Researcher: The target is bacterial V-type ATP synthase subunit F.

Target sequence: MSYNKLAAIGEWSTVFPLKTMGIDEYPVQEIDDIPKLLRNLALSKEFGIIFVQENLLEQIEEVIAEFADKDLPAIILIPSVSGSEKLGVSIIRNTMKKAAGRDIMAEEGE

Starting minibinder sequence: QSEIIKILKKFRNFSDDEIEELAKKFVKEIAKRLKDKKKEVDEEEYAKMLKNILKILKIVKDHIKEFLKIIDDNN

Here is the predicted structure of the unmutated complex.
């Protein structure tokens, strides 16, 4: 039977509780390319619902739009469990520092 | 597959009290793991985590209900 599983993509604290309900967990610390993973999960036809932590929205907007007119899978945003968007923001800032260098970050901070 | 569906149906049928008890168990487990990494969770952070887990479980429960309806309609 197709579309008979559920998946969740997010920080460990967000996806760990969902694992005990039979939802396949995908912690972001283990994922090199989140948009690619989400697209692959959606195209697999294995998952009826894919939950994604809401702070990942900017990375996956294109994938969400790609599946917006389809009945399945449903891609659903969920909040973080820790209640700390600072952890997600800190990860983004560190990645930007490595890829873009300090000068770009300093200009945006002004 | 039928085992996953049985688990999802059981969760769909949880009362509000059962959902709250489950959320408390999750917060305790997360707090224990953070303590092992030497990150303390005070009462304010605990309450915040519990509130957010309850929001997540409610969202997940609502969507599981719709998912199970789709599965039933296709049979």
């Amino acid at each position: 039977m197709s579309y008979n599983k559920l998946a969740a993509i997010g920080e460990w604290s967000t996806v760990f509780p969902l694992k005990t309900m039979g939802i396949d967990e995908y912690p972001v610390q283990e994922i090199d390319d989140i948009p690619k993973l989400l697209r692959n999960l959606a195209l697999s036809k294995e998952f009826g619902i894919i939950f994604v932590q809401e702070n990942l929205l900017e990375q996956i907007e294109e994938v969400i739009a790609e599946f917006a007119d389809k009945d399945l899978p449903a891609i659903i945003l969920i909040p973080s469990v820790s209640g700390s968007e600072k952890l997600g923001v800190s990860i983004i800032r560190n990645t930007m520092k490595k890829a873009a260098g300090r000068d770009i970050m300093a200009e945006e901070g002004e | 597959q039928s085992e996953i569906i049985k688990i999802l149906k059981k969760f769909r049928n949880f009362s509000d009290d059962e959902i709250e008890e489950l959320a408390k168990k999750f917060v305790k487990e997360i707090a224990k793991r953070l303590k092992d990494k030497k990150k303390e969770v005070d009462e304010e952070e605990y309450a915040k985590m519990l509130k957010n887990i309850l929001k997540i479980l409610k969202i997940v429960k609502d969507h599981i209900k719709e998912f199970l309806k789709i599965i039933d309609d296709n049979n």

Modeller: All structures and binding effects here are predicted rather than measured, and may be mistaken.

Researcher: The binder's Phe26, in helix 2, rests on the target's Pro17 and Thr20. How would p.Phe26Thr affect engagement?

Modeller: Predicted engagement is about the same, so Phe26 stays. Threonine keeps the Pro17 contact but loses Thr20, which suggests that a large ring is dispensable here.

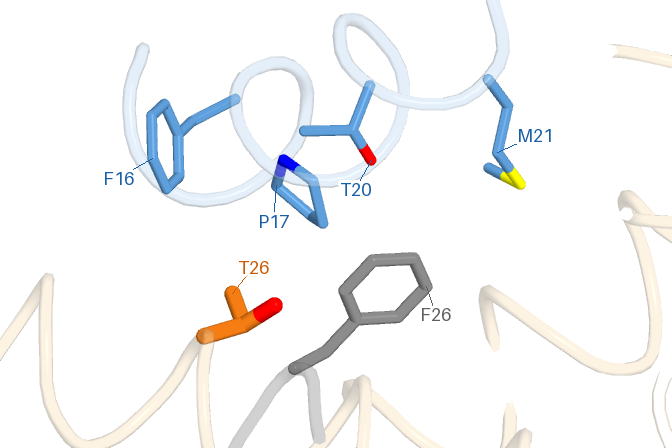
The p.Phe26Thr change near target Pro17 and Thr20, with the old side chain gray, the new one orange and target residues blue. Only one of the repeated predictions is pictured each time, with dashes for its possible hydrogen bonds; only those that persist from model to model count as bonds in the text.

Researcher: Binder Glu29 lies against target Phe16. Briefly, what does p.Glu29Arg do to binding?

Modeller: It has essentially no predicted effect and is not kept. Arginine also lies against Phe16, so the contact probably depends on the side chain's hydrocarbon stem more than its charge.

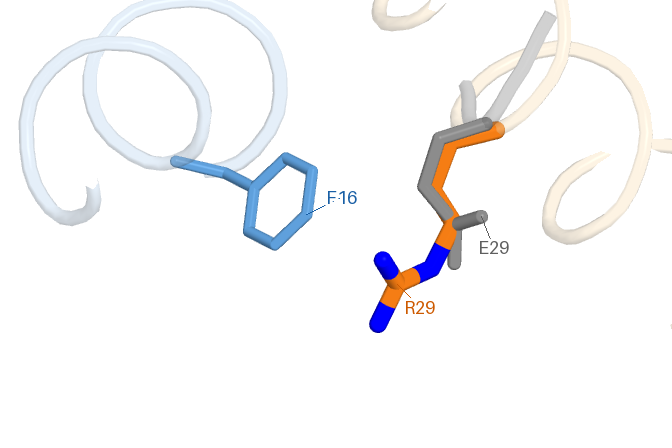
The p.Glu29Arg change beside target Phe16.

Researcher: Ile7, in the binder's helix 1, touches target Met21. With p.Ile7Lys, would the binder hold on more firmly?

Modeller: Yes, far more firmly in the prediction, making this the best design so far. Lysine touches target Met21 and Gly22, while binder Phe26 and Ile30 gain contact with target Phe16. Its stem may cover the methionine while its positive tip suits the end of the target helix, where backbone carbonyls tend to be exposed.

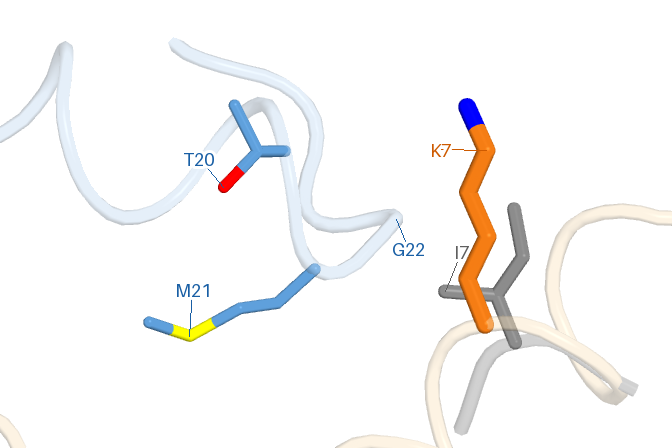
The p.Ile7Lys change near target Thr20, Met21 and Gly22.

Researcher: Binder Glu29, Arg33 and Ile53 touch target Phe16, Trp12 and Val81, respectively. True or false: a variant with p.Glu29Asn, p.Arg33Tyr and p.Ile53Phe binds less tightly than the best design so far.

Modeller: True, it is predicted to bind far less tightly and is dropped. Its placement on the target is too uncertain for contacts to explain the loss, and no single change can be blamed.

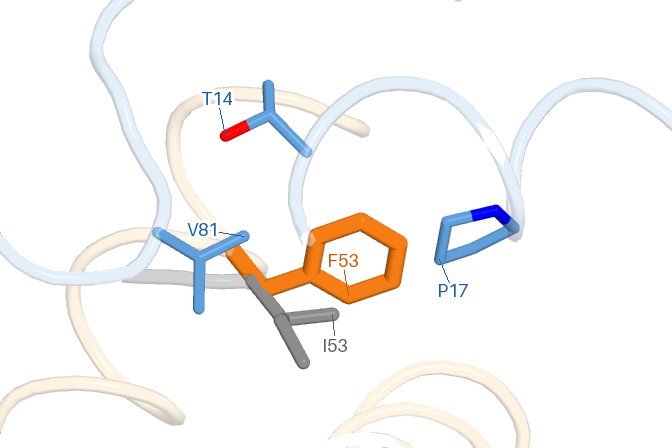
The p.Ile53Phe change near target Thr14, Pro17 and Val81.

Researcher: Leu54 and Ile70, in the binder's helix 3, make no consistent contact with the target. Would p.Leu54Ile with p.Ile70Tyr be expected to raise or lower binding?

Modeller: Raise it, most likely, and both are carried forward. Ile54 still lacks a regular partner, but Tyr70 reaches target Leu72. Binder Lys55, Phe67 and Ile71 also gain contacts with target Pro79, Lys5 and Asn4, respectively. The ring plausibly extends the hydrophobic interface, though this variant cannot separate the two changes.

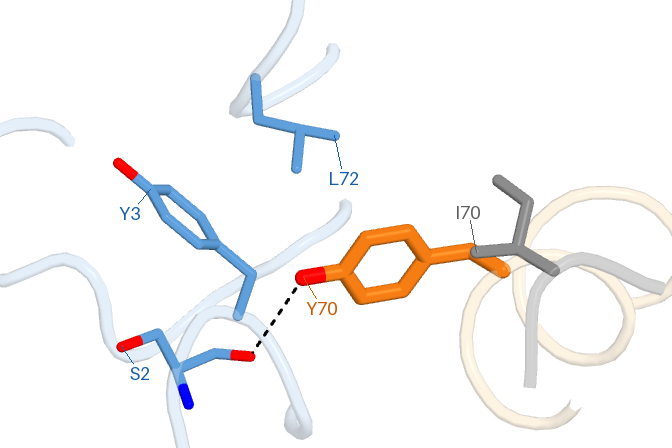
The p.Ile70Tyr change near target Tyr3 and Leu72, with the old binder laid onto the new pose.

Researcher: Binder Phe67 sits among target Asn4, Lys5, Leu6, Gly48 and Ile49. How would p.Phe67Ile alter engagement?

Modeller: It greatly weakens predicted engagement, so Phe67 stays. Isoleucine retains only Gly48 and Ile49, and a contact gained between binder Leu57 and target Met21 does not compensate. The broad ring seems to span a patch that a shorter, branched side chain cannot.

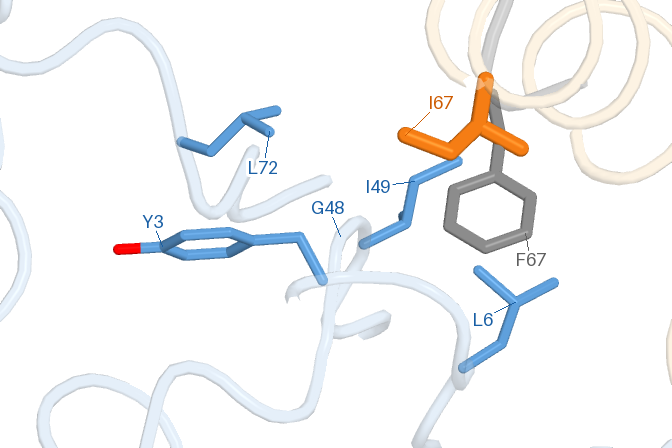
The p.Phe67Ile change near target Leu6, Gly48 and Ile49, with the old binder laid onto the new pose.

Researcher: Binder Val60 meets target Leu18 and Phe51. In short, what does p.Val60Phe do to binding?

Modeller: It impairs predicted binding, so Val60 stays. The ring keeps both partners and adds target Leu6, Met21 and Ile23. Binder Ile56 gains target Leu18, but binder Lys7 loses Met21. Extra bulk may crowd an already well-fitted spot, so more contacts need not mean a better design.

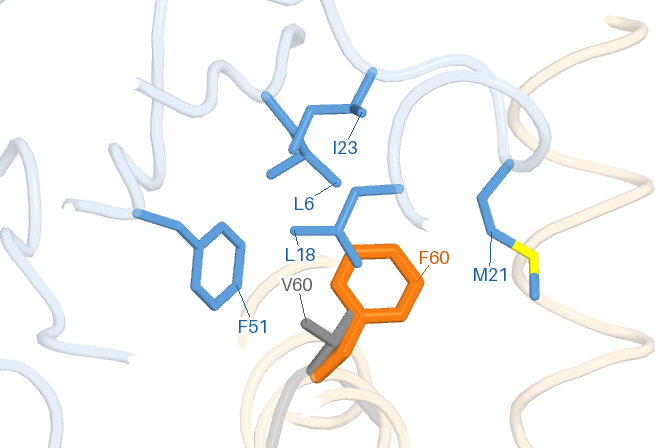
The p.Val60Phe change among target Leu6, Leu18, Met21, Ile23 and Phe51, with the old binder laid onto the new pose.

Researcher: Binder Arg33 leans on target Trp12. Would p.Arg33Lys give a firmer hold?

Modeller: No, the modelled hold is about as firm as before, and Arg33 remains. Lysine also leans on Trp12, suggesting that either long, positive side chain suits the indole ring.

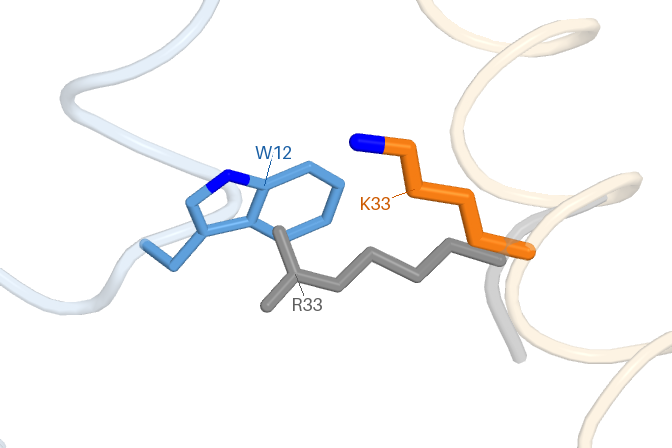
The p.Arg33Lys change beside target Trp12.

Researcher: Binder Leu8 touches Leu6 on a target strand. True or false: the p.Leu8Tyr variant binds less tightly than the best design so far.

Modeller: False; it is predicted to bind more tightly, and the change is kept. Tyrosine lies against target Leu6, Met21 and Gly22 and hydrogen-bonds to the backbone of Leu6 and Gly22. Binder Leu57 also gains Met21. The likely advantage is a ring that preserves hydrophobic packing while its hydroxyl satisfies backbone polar groups.

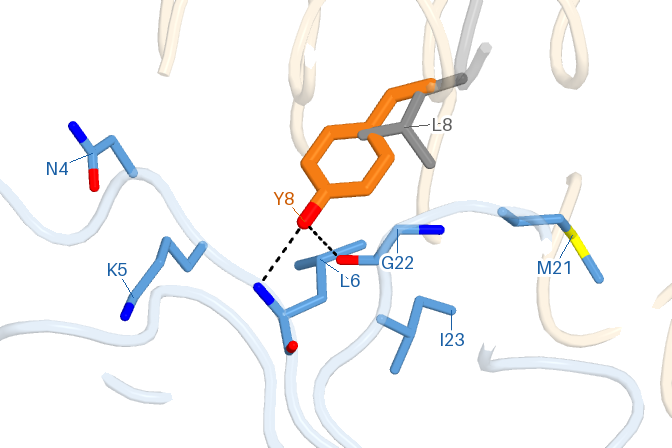
The p.Leu8Tyr change near target Leu6, Met21 and Gly22.

Researcher: Binder Asn52 touches target Val81 and hydrogen-bonds to its backbone, while binder His63 rests on target Phe51 and Ile76. Should p.Asn52Tyr with p.His63Ile raise or lower binding?

Modeller: Lower it, by the prediction, so neither is kept. Tyr52 hydrogen-bonds to target Thr14, Gln53 and the Pro79 backbone, and Ile63 adds target Ile49 to the histidine's partners. However, the binder shifts, and its Met49, Ile53 and Ile56 all lose target Val81. Losing that hydrophobic cluster may outweigh the new bonds, though either change could be responsible.

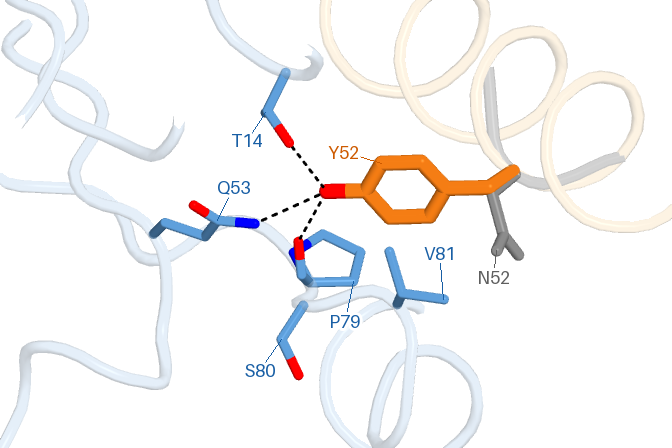
The p.Asn52Tyr change near target Thr14, Gln53, Pro79 and Val81, with the old binder laid onto the new pose.

Researcher: Binder Ile5 grazes target Asn4, binder Tyr8 makes its backbone hydrogen bonds, and binder Ile56 meets target Pro79 and Val81. How would p.Ile5Gln, p.Tyr8Asp and p.Ile56Met together affect engagement?

Modeller: They sharply weaken computed engagement and are discarded. Gln5 has no lasting contact, and Asp8 only brushes target Met21. Met56 reaches target Pro17, Leu18, Ile78 and Pro79 but leaves Val81, and among other rearrangements binder Lys7 loses Met21. Trading the tyrosine's ring and hydrogen bonds for a short acid is a plausible cause, but it is not isolated.

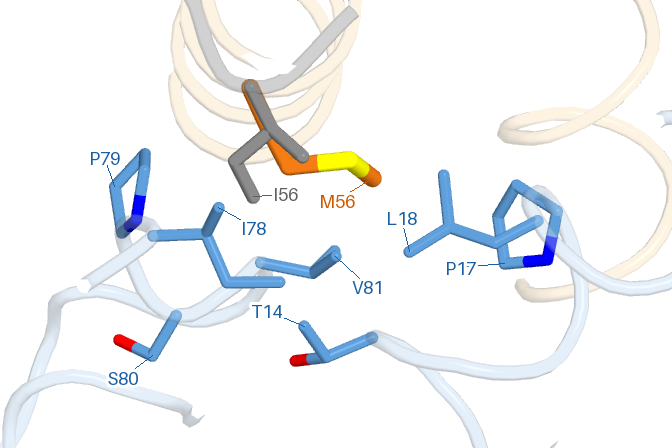
The p.Ile56Met change near target Pro17, Leu18, Ile78, Pro79 and Val81.

Researcher: Binder Lys7 touches target Met21, binder Phe26 covers target Phe16, Pro17 and Thr20, and binder Tyr70 meets target Leu72. Briefly, what do p.Lys7Leu, p.Phe26Tyr and p.Tyr70Leu do together?

Modeller: They greatly impair predicted binding, and none is kept. Leu7 still touches Met21, and Tyr26 hydrogen-bonds to Thr20 and the Pro17 backbone, but Leu70 loses Leu72. The cost may lie in that lost contact, the missing charge at binder position 7, or both; the effect of Tyr26 alone is unknown.

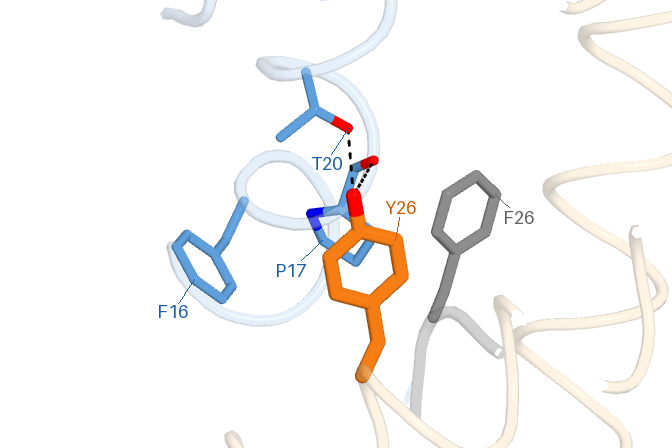
The p.Phe26Tyr change near target Phe16, Pro17 and Thr20.

Researcher: Binder Gln1 hydrogen-bonds to target Asn4, while binder Tyr8 and Phe26 sit as before. With p.Gln1Ile, p.Tyr8Glu and p.Phe26Tyr, would the hold be firmer?

Modeller: No, it is predicted to be far less firm, so this variant is set aside. Ile1 touches target Lys5, and Tyr26 again bonds to target Pro17 and Thr20. Glu8 touches target Leu6 without the backbone hydrogen bonds. Both variants with an acid at position 8 fare poorly, which points toward the tyrosine's importance, although each carries other changes.

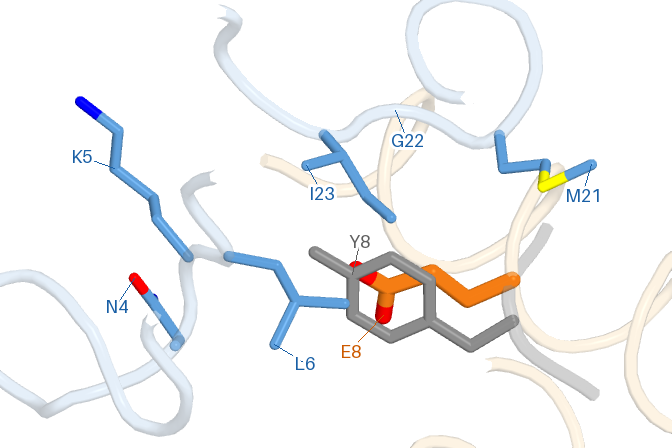
The p.Tyr8Glu change near target Leu6, Met21 and Gly22.

Researcher: Binder Ile30 sits against target Trp12 and Ser13. True or false: the p.Ile30Val variant binds less tightly than the best design so far.

Modeller: True, far less tightly in the prediction, so Ile30 stays. Valine, just one carbon smaller, only skims those residues. Isoleucine's extra reach appears necessary for a close fit against this target helix.

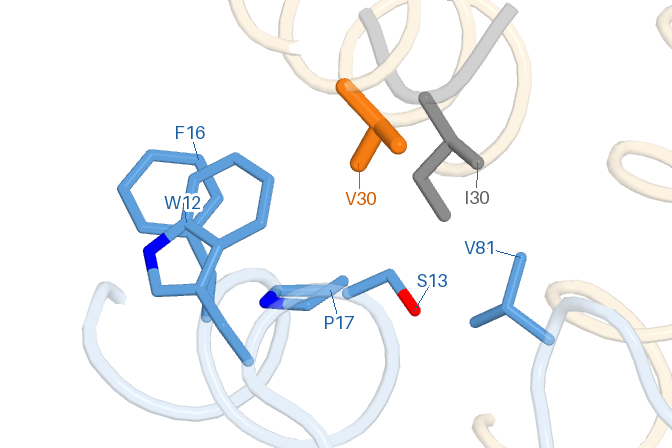
The p.Ile30Val change near target Trp12, Ser13, Phe16 and Pro17.

Researcher: Binder Tyr70 rests on target Leu72. Would p.Tyr70Val alone be expected to raise or lower binding?

Modeller: Lower it, most likely, so Tyr70 remains. Valine, like leucine earlier, finds no stable contact. This single change supports the idea that the position needs the ring's reach, and that hydrophobicity alone is insufficient.

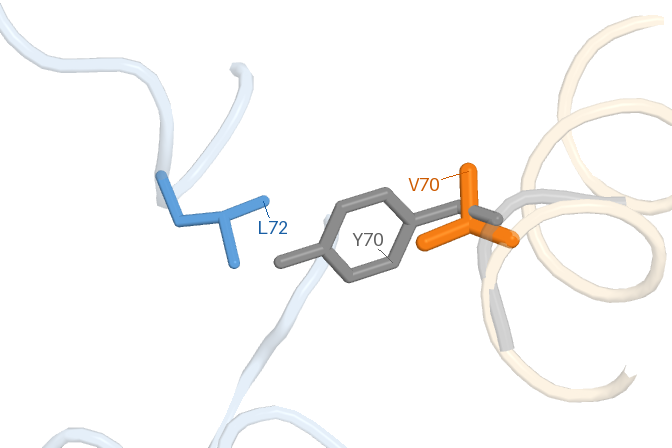
The p.Tyr70Val change beside target Leu72.

Researcher: Binder Ile4 grazes target Lys5 and Gly22, binder Leu34 has no regular target partner, and binder Ile53 touches target Val81. How would p.Ile4Lys, p.Leu34Lys and p.Ile53Leu affect engagement?

Modeller: They strengthen predicted engagement, and all are kept. Lys4 lies along target Lys5 and forms a salt bridge with target Asp24. Lys34 brushes target Ser82, and Leu53 spans target Pro17 and Val81. Binder Lys7 and Tyr8 also gain target Gly22 and Ile23, respectively. Charge pairing and broader packing may both help, but their shares cannot be separated.

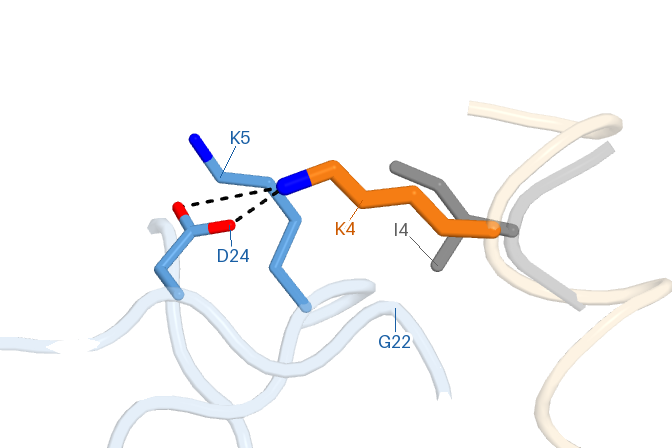
The p.Ile4Lys change near target Lys5, Gly22 and Asp24.

Researcher: Which design is best overall?

Modeller: That variant, which carries p.Ile4Lys, p.Ile7Lys, p.Leu8Tyr, p.Leu34Lys, p.Ile53Leu, p.Leu54Ile and p.Ile70Tyr. It is predicted to bind far better than the starting design, and its interface is modelled with confidence.

Final sequence: QSEKIKKYKKFRNFSDDEIEELAKKFVKEIAKRKKDKKKEVDEEEYAKMLKNLIKILKIVKDHIKEFLKYIDDNN

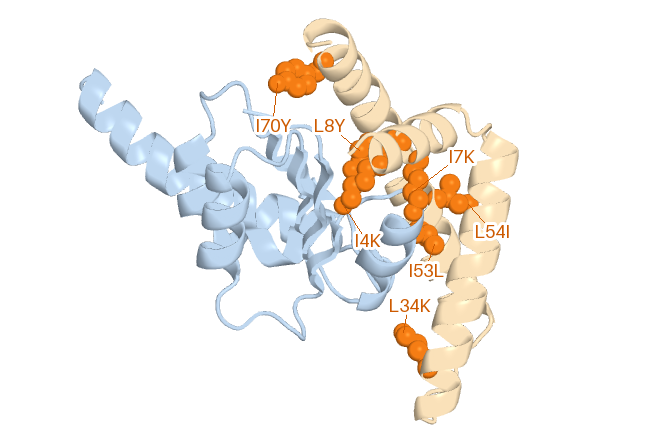
The whole final complex, with the target pale blue, the binder pale orange and side chains that differ from the start as orange spheres.

Researcher: What does this target want from a binder?

Modeller: In the binder's helix 1, the predictions favor lysine at 7, beside target Met21 and Gly22, and tyrosine at 8, bonding to the target backbone. Lysine at 4, paired with target Asp24, looks useful, though its support comes from a combined variant.

In helix 2, they favor isoleucine at 30 against the target helix around Ser13. Positions 26, 29 and 33 are more forgiving, individually accepting threonine, arginine and lysine, respectively.

In helix 3, they favor phenylalanine at 67 across target Leu6 and Ile49, tyrosine at 70 reaching target Leu72, and a compact valine at 60 against target Leu18 and Phe51. Less directly, they support aliphatic side chains at 49, 53 and 56 around target Val81, with binder Asn52 bonding to its backbone.

The predictions argue against shrinking binder positions 30, 67 or 70 or putting a bulky ring at 60, and probably against an acid at 8 or new hydrogen bonds gained at the expense of packing around target Val81.